The starting design is an antibody Fv with no reliably predicted position on its target, a DUF2726 domain-containing protein. All structures here are computed, and each verdict on binding comes from scoring them, not from measurement.

Target: MPLGCLASLFGLRDAPTPASPPSSPPPAEKRVPDSLPVAARRYFFSADENAFFRALEDALVGTGYRAFPNVRLNDLFTITDPAERGAVLGRLRDKHVDFVIVDAADHFRPLLAIELDGQSHRKAEQQYRDSVKDVIFRSGGLKLLRLPSRRYAVAELRGVLEREGLRGPR

Starting design: VH: QITLKESGPTLVKPTQTLTLTCTVSGFSLILYMVNWIRQPPGKALEWLGVIIVGGYTNYNAAFMSRLTITKDNSKNQVVLTMNNMDPVDTATYYCARKTDNEDSPALAYWGQGTLVTVSS VL: DIQMTQSPSSLSASVGDRVTITCKASQDIDDDLAWYQQKPGKAPKLLIYDASTRYTGVPDRFSGSGYGTDFTFTISSLQPEDIATYFCQQYDVFPFTFGQGTKLEIK

In silico complex, binder last:
């Protein structure tokens, strides 16, 4: 069973550099190639995501909440029907949400997910992907807040979060 | 295995309402959208509409004044209702589902089709 | 709505011939295009999606190419069982739209 990518399955982490294969005997199905055609991204965020994340972190100062970016749905939801595991797991593994607000004082419990919606939402495939996310969040009982991709003032974000039921700074 | 099957065949008189049921198997309607397409005899395929995950619909504007698509996830059924049928609506009607590839809405799974005839 | 225009509307070729069918979109659809085969009395069968990706189980003689507005479908060596009507379809935006079809016959 290939175990080499478990820690890097989700888009929030860089894959570790693979260790050299241990063996000079005949190539077997367990060998990792000597190299792969990959390079590190120069930037983690787009410009809009970067600005939003900075404002979001500032809005959370003093609240006891934290923000995590690029969270895989597989890390937010569990599968409640073993008979559906294969189909549902595929959907969870291949999707992420832009940000999740967690309660650091309560074991980092997820409180609210945030998706920044860009101008490309006219495509049929994006409408389908958005509808699947909506059902996952609704079924799993975690709120998904969709916000237009634009600049937000810190005070504006605090107001948005307060309307969603998150407490302000203490 | 993945299957879709349309009810029918159906004979409908002009002005009557058509109701077609697509019964699906091998996948969950919670997770997949289902399309309706028709094909008049000897003519091109016409996309009628889709019911998307979550129950939202998108209809072809040419039909949307008389077209309703609904679903019942627990019964594995998608229902097409089309009011005020006319002889030009005579066609084979299909329900179809996208590929297993999350990135493509291309239609990999089709029902066998059902003939709907609209005549006096 | 995006119109899909196929050429030719019908085509007659010999077994072993290379067959080419084109499809033009009225606006840029990236690579959001599929090709279907339909035999009389049967539902369409998906052959190519995303302009160039062969669907599972489709023989290697079927291929597609293109990006933007101009797309090509090719059968590299025509077989007797390839007698059918072929359709392109865009799925870039709703409503999905189909080409009018190309009827392929064997000489």

Numbering runs sequentially along each chain. Antibody residues carry VH or VL, and unprefixed residues are the target's. Each design is made from and compared with the reference, the best so far.

## Design 1: VL Phe94Ala

This mutation removes an aromatic ring from CDR-L3, with no contacts yet assignable to it. The design ranks worse. Its placement is also uncertain, so contacts offer no explanation.

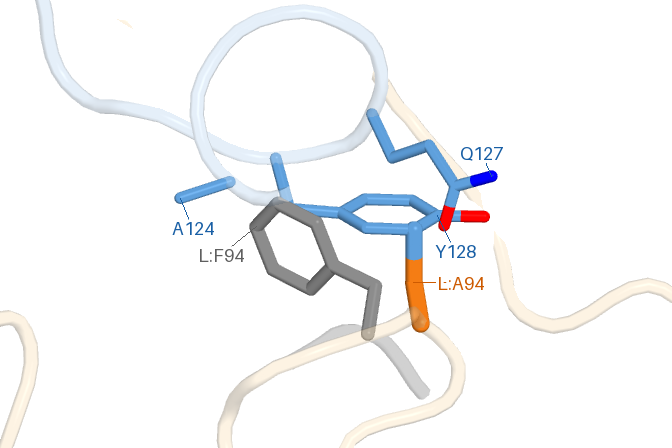
VL Phe94Ala beside Ala124, Gln127 and Tyr128, with the old side chain gray, the new one orange and target residues blue. These views use one predicted model apiece and draw its polar contacts as dashes; some don't hold up in repeat predictions, and the text doesn't count them.

## Design 2: VH Tyr32Phe

A CDR-H1 tyrosine, its partners likewise unknown, loses its hydroxyl. Predicted affinity is essentially unchanged. The antibody still finds no settled position, and the starting design remains the reference.

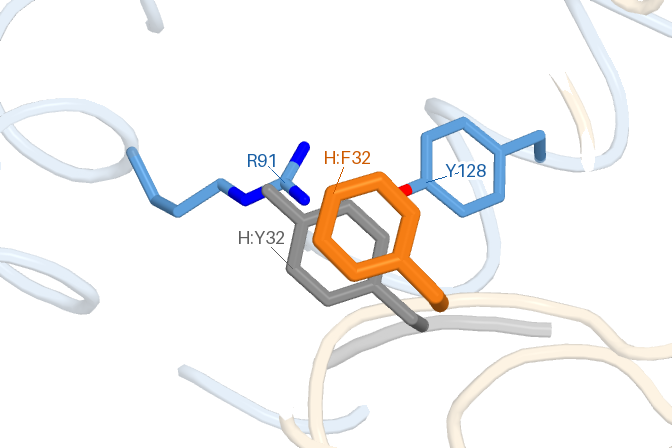
VH Tyr32Phe with target Arg91 and Tyr128.

## Design 3: VH Pro105Met

In CDR-H3, methionine replaces a proline with no defined contacts. Predicted affinity rises sharply, and this becomes the reference. The antibody now sits in a definite place, with VH Met105 against the helical residues Ala124, Glu125 and Tyr128. The flexible nonpolar side chain probably covers surface that proline cannot reach, though freeing the backbone may also matter.

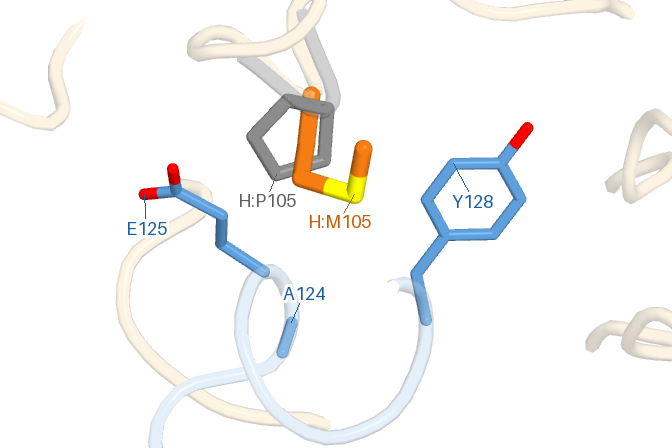
VH Pro105Met with target Ala124, Glu125 and Tyr128.

## Design 4: VH Gly54Asn

VH Gly54 in CDR-H2 only grazes Val135 and Arg138. With asparagine there, the design is superior by the score and is carried forward. The new side chain rests on Ser131 and hydrogen-bonds to Asp134, a plausible pairing of amide donor and carboxylate. Elsewhere, VH Glu102 gains a salt bridge to Arg91.

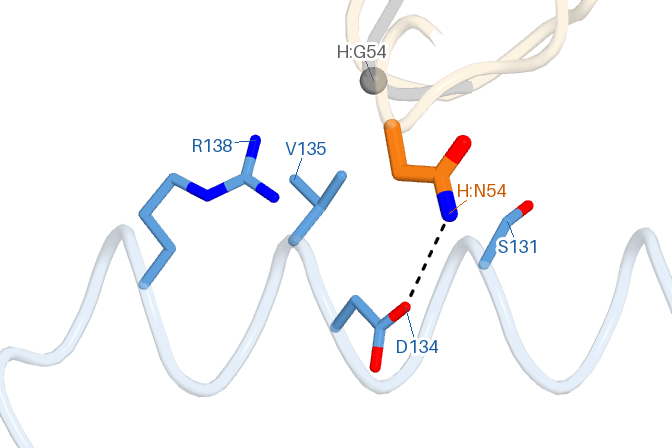
VH Gly54Asn with target Ser131, Asp134, Val135 and Arg138.

## Design 5: VH Ile52Thr

Threonine replaces a CDR-H2 isoleucine that brushes Gln127 and Ser131. The design ranks about level, and the reference stays. Threonine just reaches Ser131, while VH Ile30 gains contact with Val135 and VH Val53 leaves Tyr128. Neither side chain seems to contribute much at VH 52.

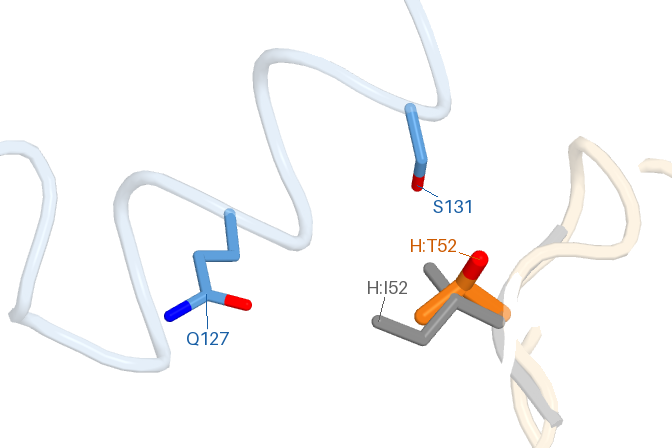
VH Ile52Thr with target Gln127 and Ser131.

## Design 6: VH Leu31Ala

VH Leu31 in CDR-H1 lies against Ala87 and Arg91, and its backbone hydrogen-bonds to Tyr128. Shortening it to alanine is expected to reduce affinity. The backbone now bonds to both Arg91 and Tyr128, but the side-chain packing disappears, as does that of VH Val53 with Tyr128. The added bond apparently cannot repay the lost packing.

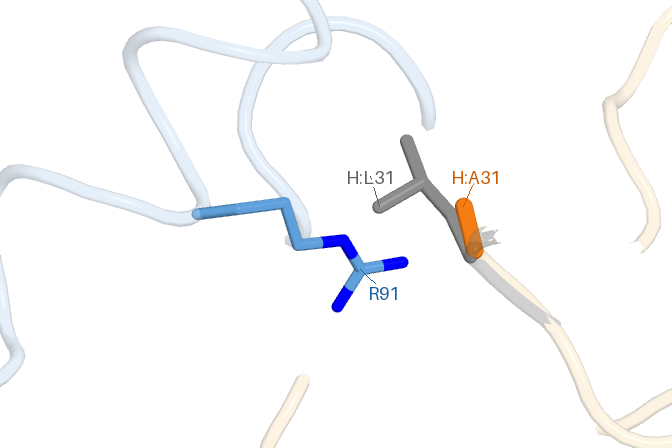
VH Leu31Ala beside target Arg91, with the old binder laid onto the new pose.

## Design 7: VL Phe94His

In the current reference, VL Phe94 covers Ala124 and Gln127. Histidine in its place comes out behind in the prediction. It keeps only Ala124, suggesting that a smaller, more polar ring fits this patch less well. VH Asn58 gains a hydrogen bond to Gln127, but VH Glu102 loses its bridge to Arg91.

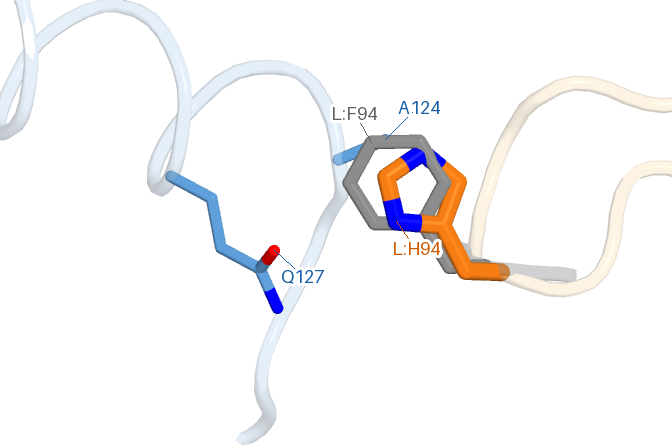
VL Phe94His with target Ala124 and Gln127.

## Design 8: VH Asn54Ser

Serine replaces the asparagine that meets Ser131 and bonds to Asp134. Predicted affinity falls. Serine merely skims Ser131, Val135 and Arg138, and although it can donate a hydrogen bond, it is probably too short to reach Asp134.

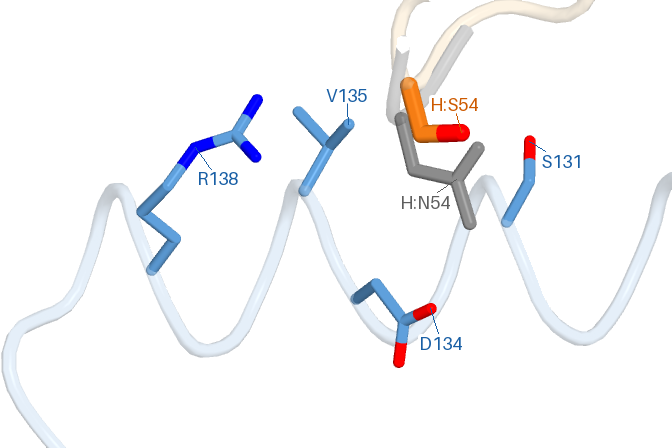
VH Asn54Ser with target Ser131, Asp134, Val135 and Arg138.

## Design 9: VH Ile52Phe

VH Ile52, in marginal contact with Gln127 and Ser131, becomes phenylalanine. The design ranks better and takes over as the reference. The ring lies against Gln127, Tyr128 and Ser131, likely filling space that isoleucine leaves open. Nearby, VH Ile30 meets Val135 and VH Asn58 bonds to Gln127, while VH Leu31 parts from Ala87 and VH Val53 from Tyr128.

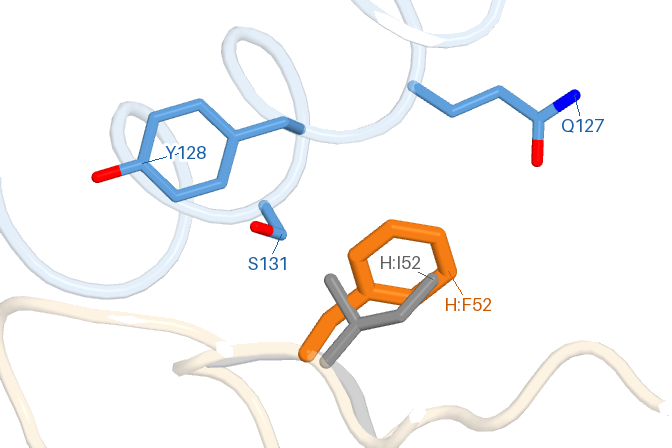
VH Ile52Phe with target Gln127, Tyr128 and Ser131.

## Design 10: VH Phe52Arg and VL Phe96Asn

Two rings give way to polar groups: VH Phe52, on Gln127, Tyr128 and Ser131, and VL Phe96 of CDR-L3, on Ala124. The result is far inferior by the score. Arginine keeps Gln127 and Ser131 and bonds to the Gln127 backbone, but misses Tyr128. Asparagine makes no lasting contact. Lost nonpolar packing is a likely cause, though neither mutation is tested alone.

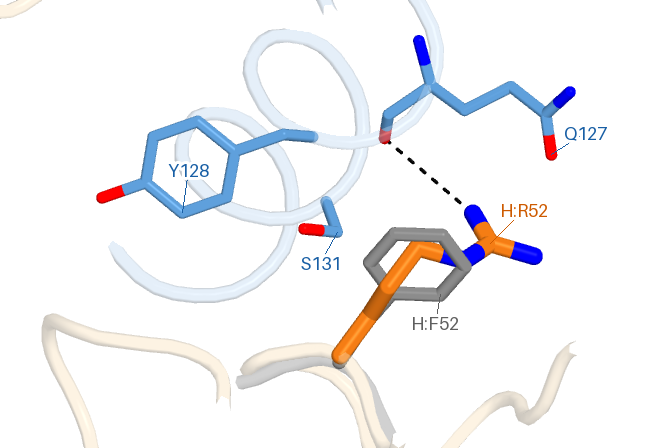
VH Phe52Arg with target Gln127, Tyr128 and Ser131.

## Design 11: VH Asn54Tyr

Tyrosine takes the place of the amide that engages Ser131 and Asp134. Predicted affinity falls steeply. The ring contacts Asp134, Val135 and Arg138 and hydrogen-bonds to Arg138, but the bond to Asp134 is gone. VH Ile30 also loses Val135, and VH Asn58 its bond to Gln127. The bulk may unsettle its neighbors while displacing a well-matched polar pair.

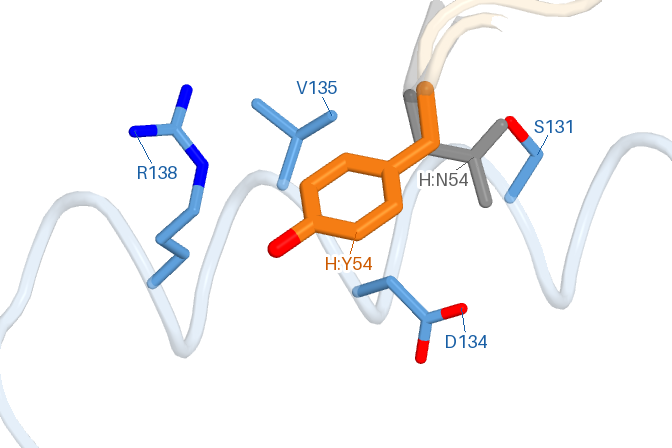
VH Asn54Tyr with target Ser131, Asp134, Val135 and Arg138.

## Design 12: VH Asp103Gln

VH Asp103 in CDR-H3 forms a salt bridge with Arg129 but sits near the similarly charged Glu125. Neutral glutamine scores about the same and is not kept. It rests against Glu125, and losing both an attraction and a repulsion plausibly evens out.

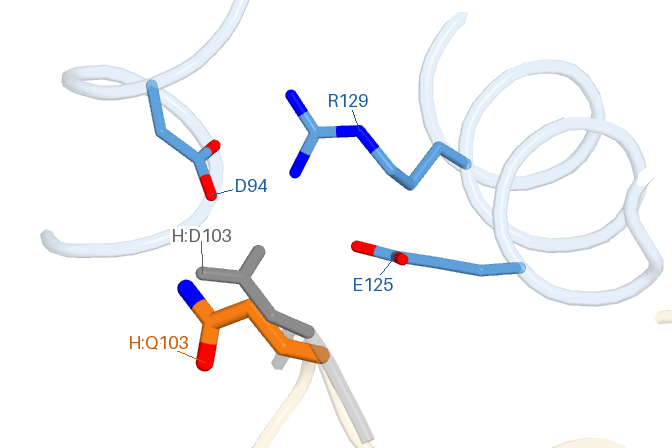
VH Asp103Gln with target Asp94, Glu125 and Arg129.

## Design 13: VH Lys98Val

Valine replaces a CDR-H3 lysine that leans on Tyr128. Predicted affinity holds steady, and the reference stands. Valine keeps the contact, and VH Glu102 gains a salt bridge to Arg129. The position seems to supply a carbon surface, with little need for charge.

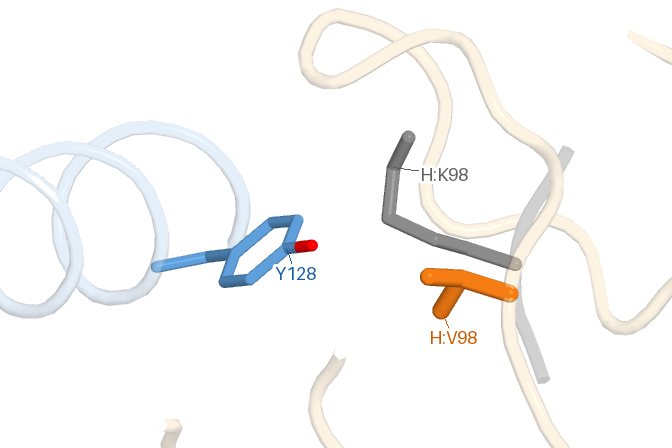
VH Lys98Val with target Tyr128.

## Design 14: VH Tyr32Met and VL Phe94Trp

VH Tyr32 lightly touches Arg91 and Tyr128, while VL Phe94 covers Ala124 and Gln127. With methionine and tryptophan respectively, the design ranks worse. Methionine is just as peripheral, and tryptophan keeps Ala124 but trades packing against Gln127 for a hydrogen bond. The larger ring may fit less well, but the two effects cannot be separated.

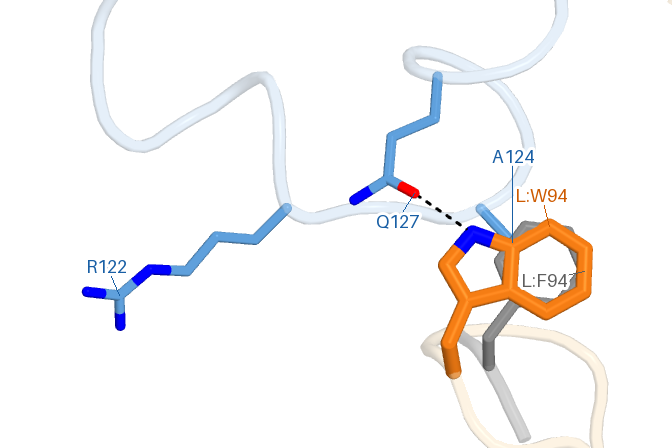
VL Phe94Trp with target Arg122, Ala124 and Gln127.

## Design 15: VH Phe52Leu

Leucine replaces the ring spanning Gln127, Tyr128 and Ser131. The two come out roughly even in the prediction, and phenylalanine stays. Leucine holds Gln127 and Ser131 without Tyr128, and VH Asn58 loses its bond to Gln127. Firm contact with Gln127 and Ser131 may therefore matter more here than aromaticity.

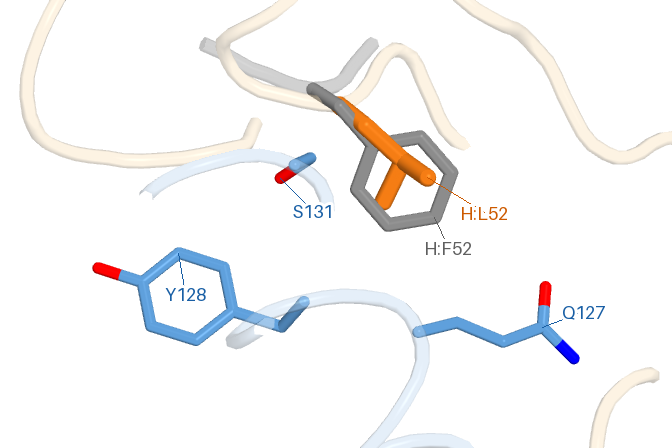
VH Phe52Leu with target Gln127, Tyr128 and Ser131.

## Design 16: VH Asn58Arg

VH Asn58 in CDR-H2 hydrogen-bonds to Gln127. Arginine is expected to leave affinity much as it is, and is not adopted. It bonds to the same partner, which may explain the tie. A new salt bridge between VL Asp92 and Arg122 brings no evident benefit.

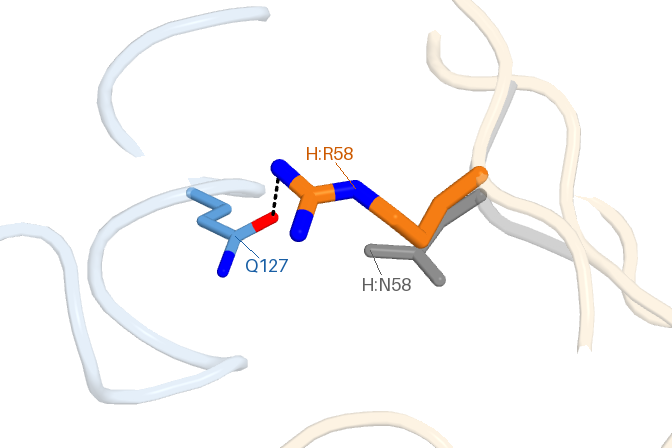
VH Asn58Arg with target Gln127.

## Design 17: VH Ile30Leu and VH Val53Pro

VH Ile30 in CDR-H1 contacts Val135, and VH Val53 in CDR-H2 contacts Ser131, Val132 and Val135. With leucine and proline respectively, the design comes out ahead in the prediction, and both are kept. Leucine retains Val135, while proline sits against Tyr128, Ser131 and Val132. VH Leu31 shifts from Arg91 to Ala87, and VH Asn58 releases Gln127. Proline may stiffen the loop in a suitable shape, but the gain belongs to the pair.

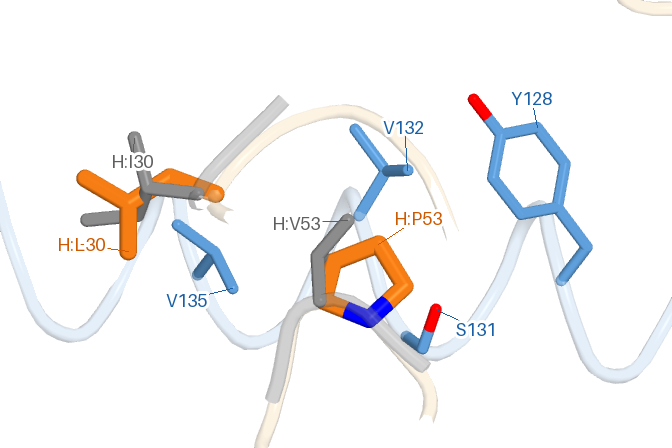
VH Val53Pro and VH Ile30Leu with target Tyr128, Ser131, Val132 and Val135.

## What the predictions favor

Design 17 is the best overall, ranking far better than the start, with a confidently predicted interface. It carries Ile30Leu, Ile52Phe, Val53Pro, Gly54Asn and Pro105Met, all in VH.

Final design: VH: QITLKESGPTLVKPTQTLTLTCTVSGFSLLLYMVNWIRQPPGKALEWLGVIFPNGYTNYNAAFMSRLTITKDNSKNQVVLTMNNMDPVDTATYYCARKTDNEDSMALAYWGQGTLVTVSS VL: DIQMTQSPSSLSASVGDRVTITCKASQDIDDDLAWYQQKPGKAPKLLIYDASTRYTGVPDRFSGSGYGTDFTFTISSLQPEDIATYFCQQYDVFPFTFGQGTKLEIK

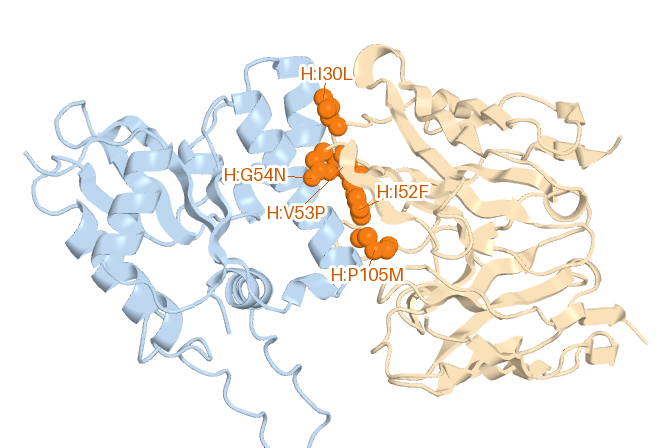
The whole final complex, with the target pale blue, the binder pale orange and side chains that differ from the start as orange spheres.

The predictions favor close nonpolar packing along the target's helical surface from Ala124 to Val135. Tyr128 is its center, surrounded by VH Met33, VH Phe52, VH Pro53, VH Lys98 and VH Met105. Methionine is strongly preferred to proline at VH 105. Phenylalanine or leucine serves at VH 52, and VH Leu30 and VH Pro53 are favored together. VH Leu31 reaches Ala87, while VL Phe94 and VL Phe96 cover Ala124.

Polar contacts border this core. VH 54 does best with asparagine, whose reach appears suited to Asp134. In the final model, VH Glu102 pairs with Arg91 and Lys95, and VL Asp30, VL Asp32 and VL Asp92 with Lys123, although no mutation tests these acidic residues. VH 58, VH 98 and VH 103 tolerate the replacements tried.

The predictions argue against trimming VH Leu31, replacing VL Phe94 with a smaller or more polar residue, making VH 52 and VL 96 polar together, or placing glycine, serine or especially tyrosine at VH 54. An added hydrogen bond is no sign of higher predicted affinity when it costs well-fitted packing.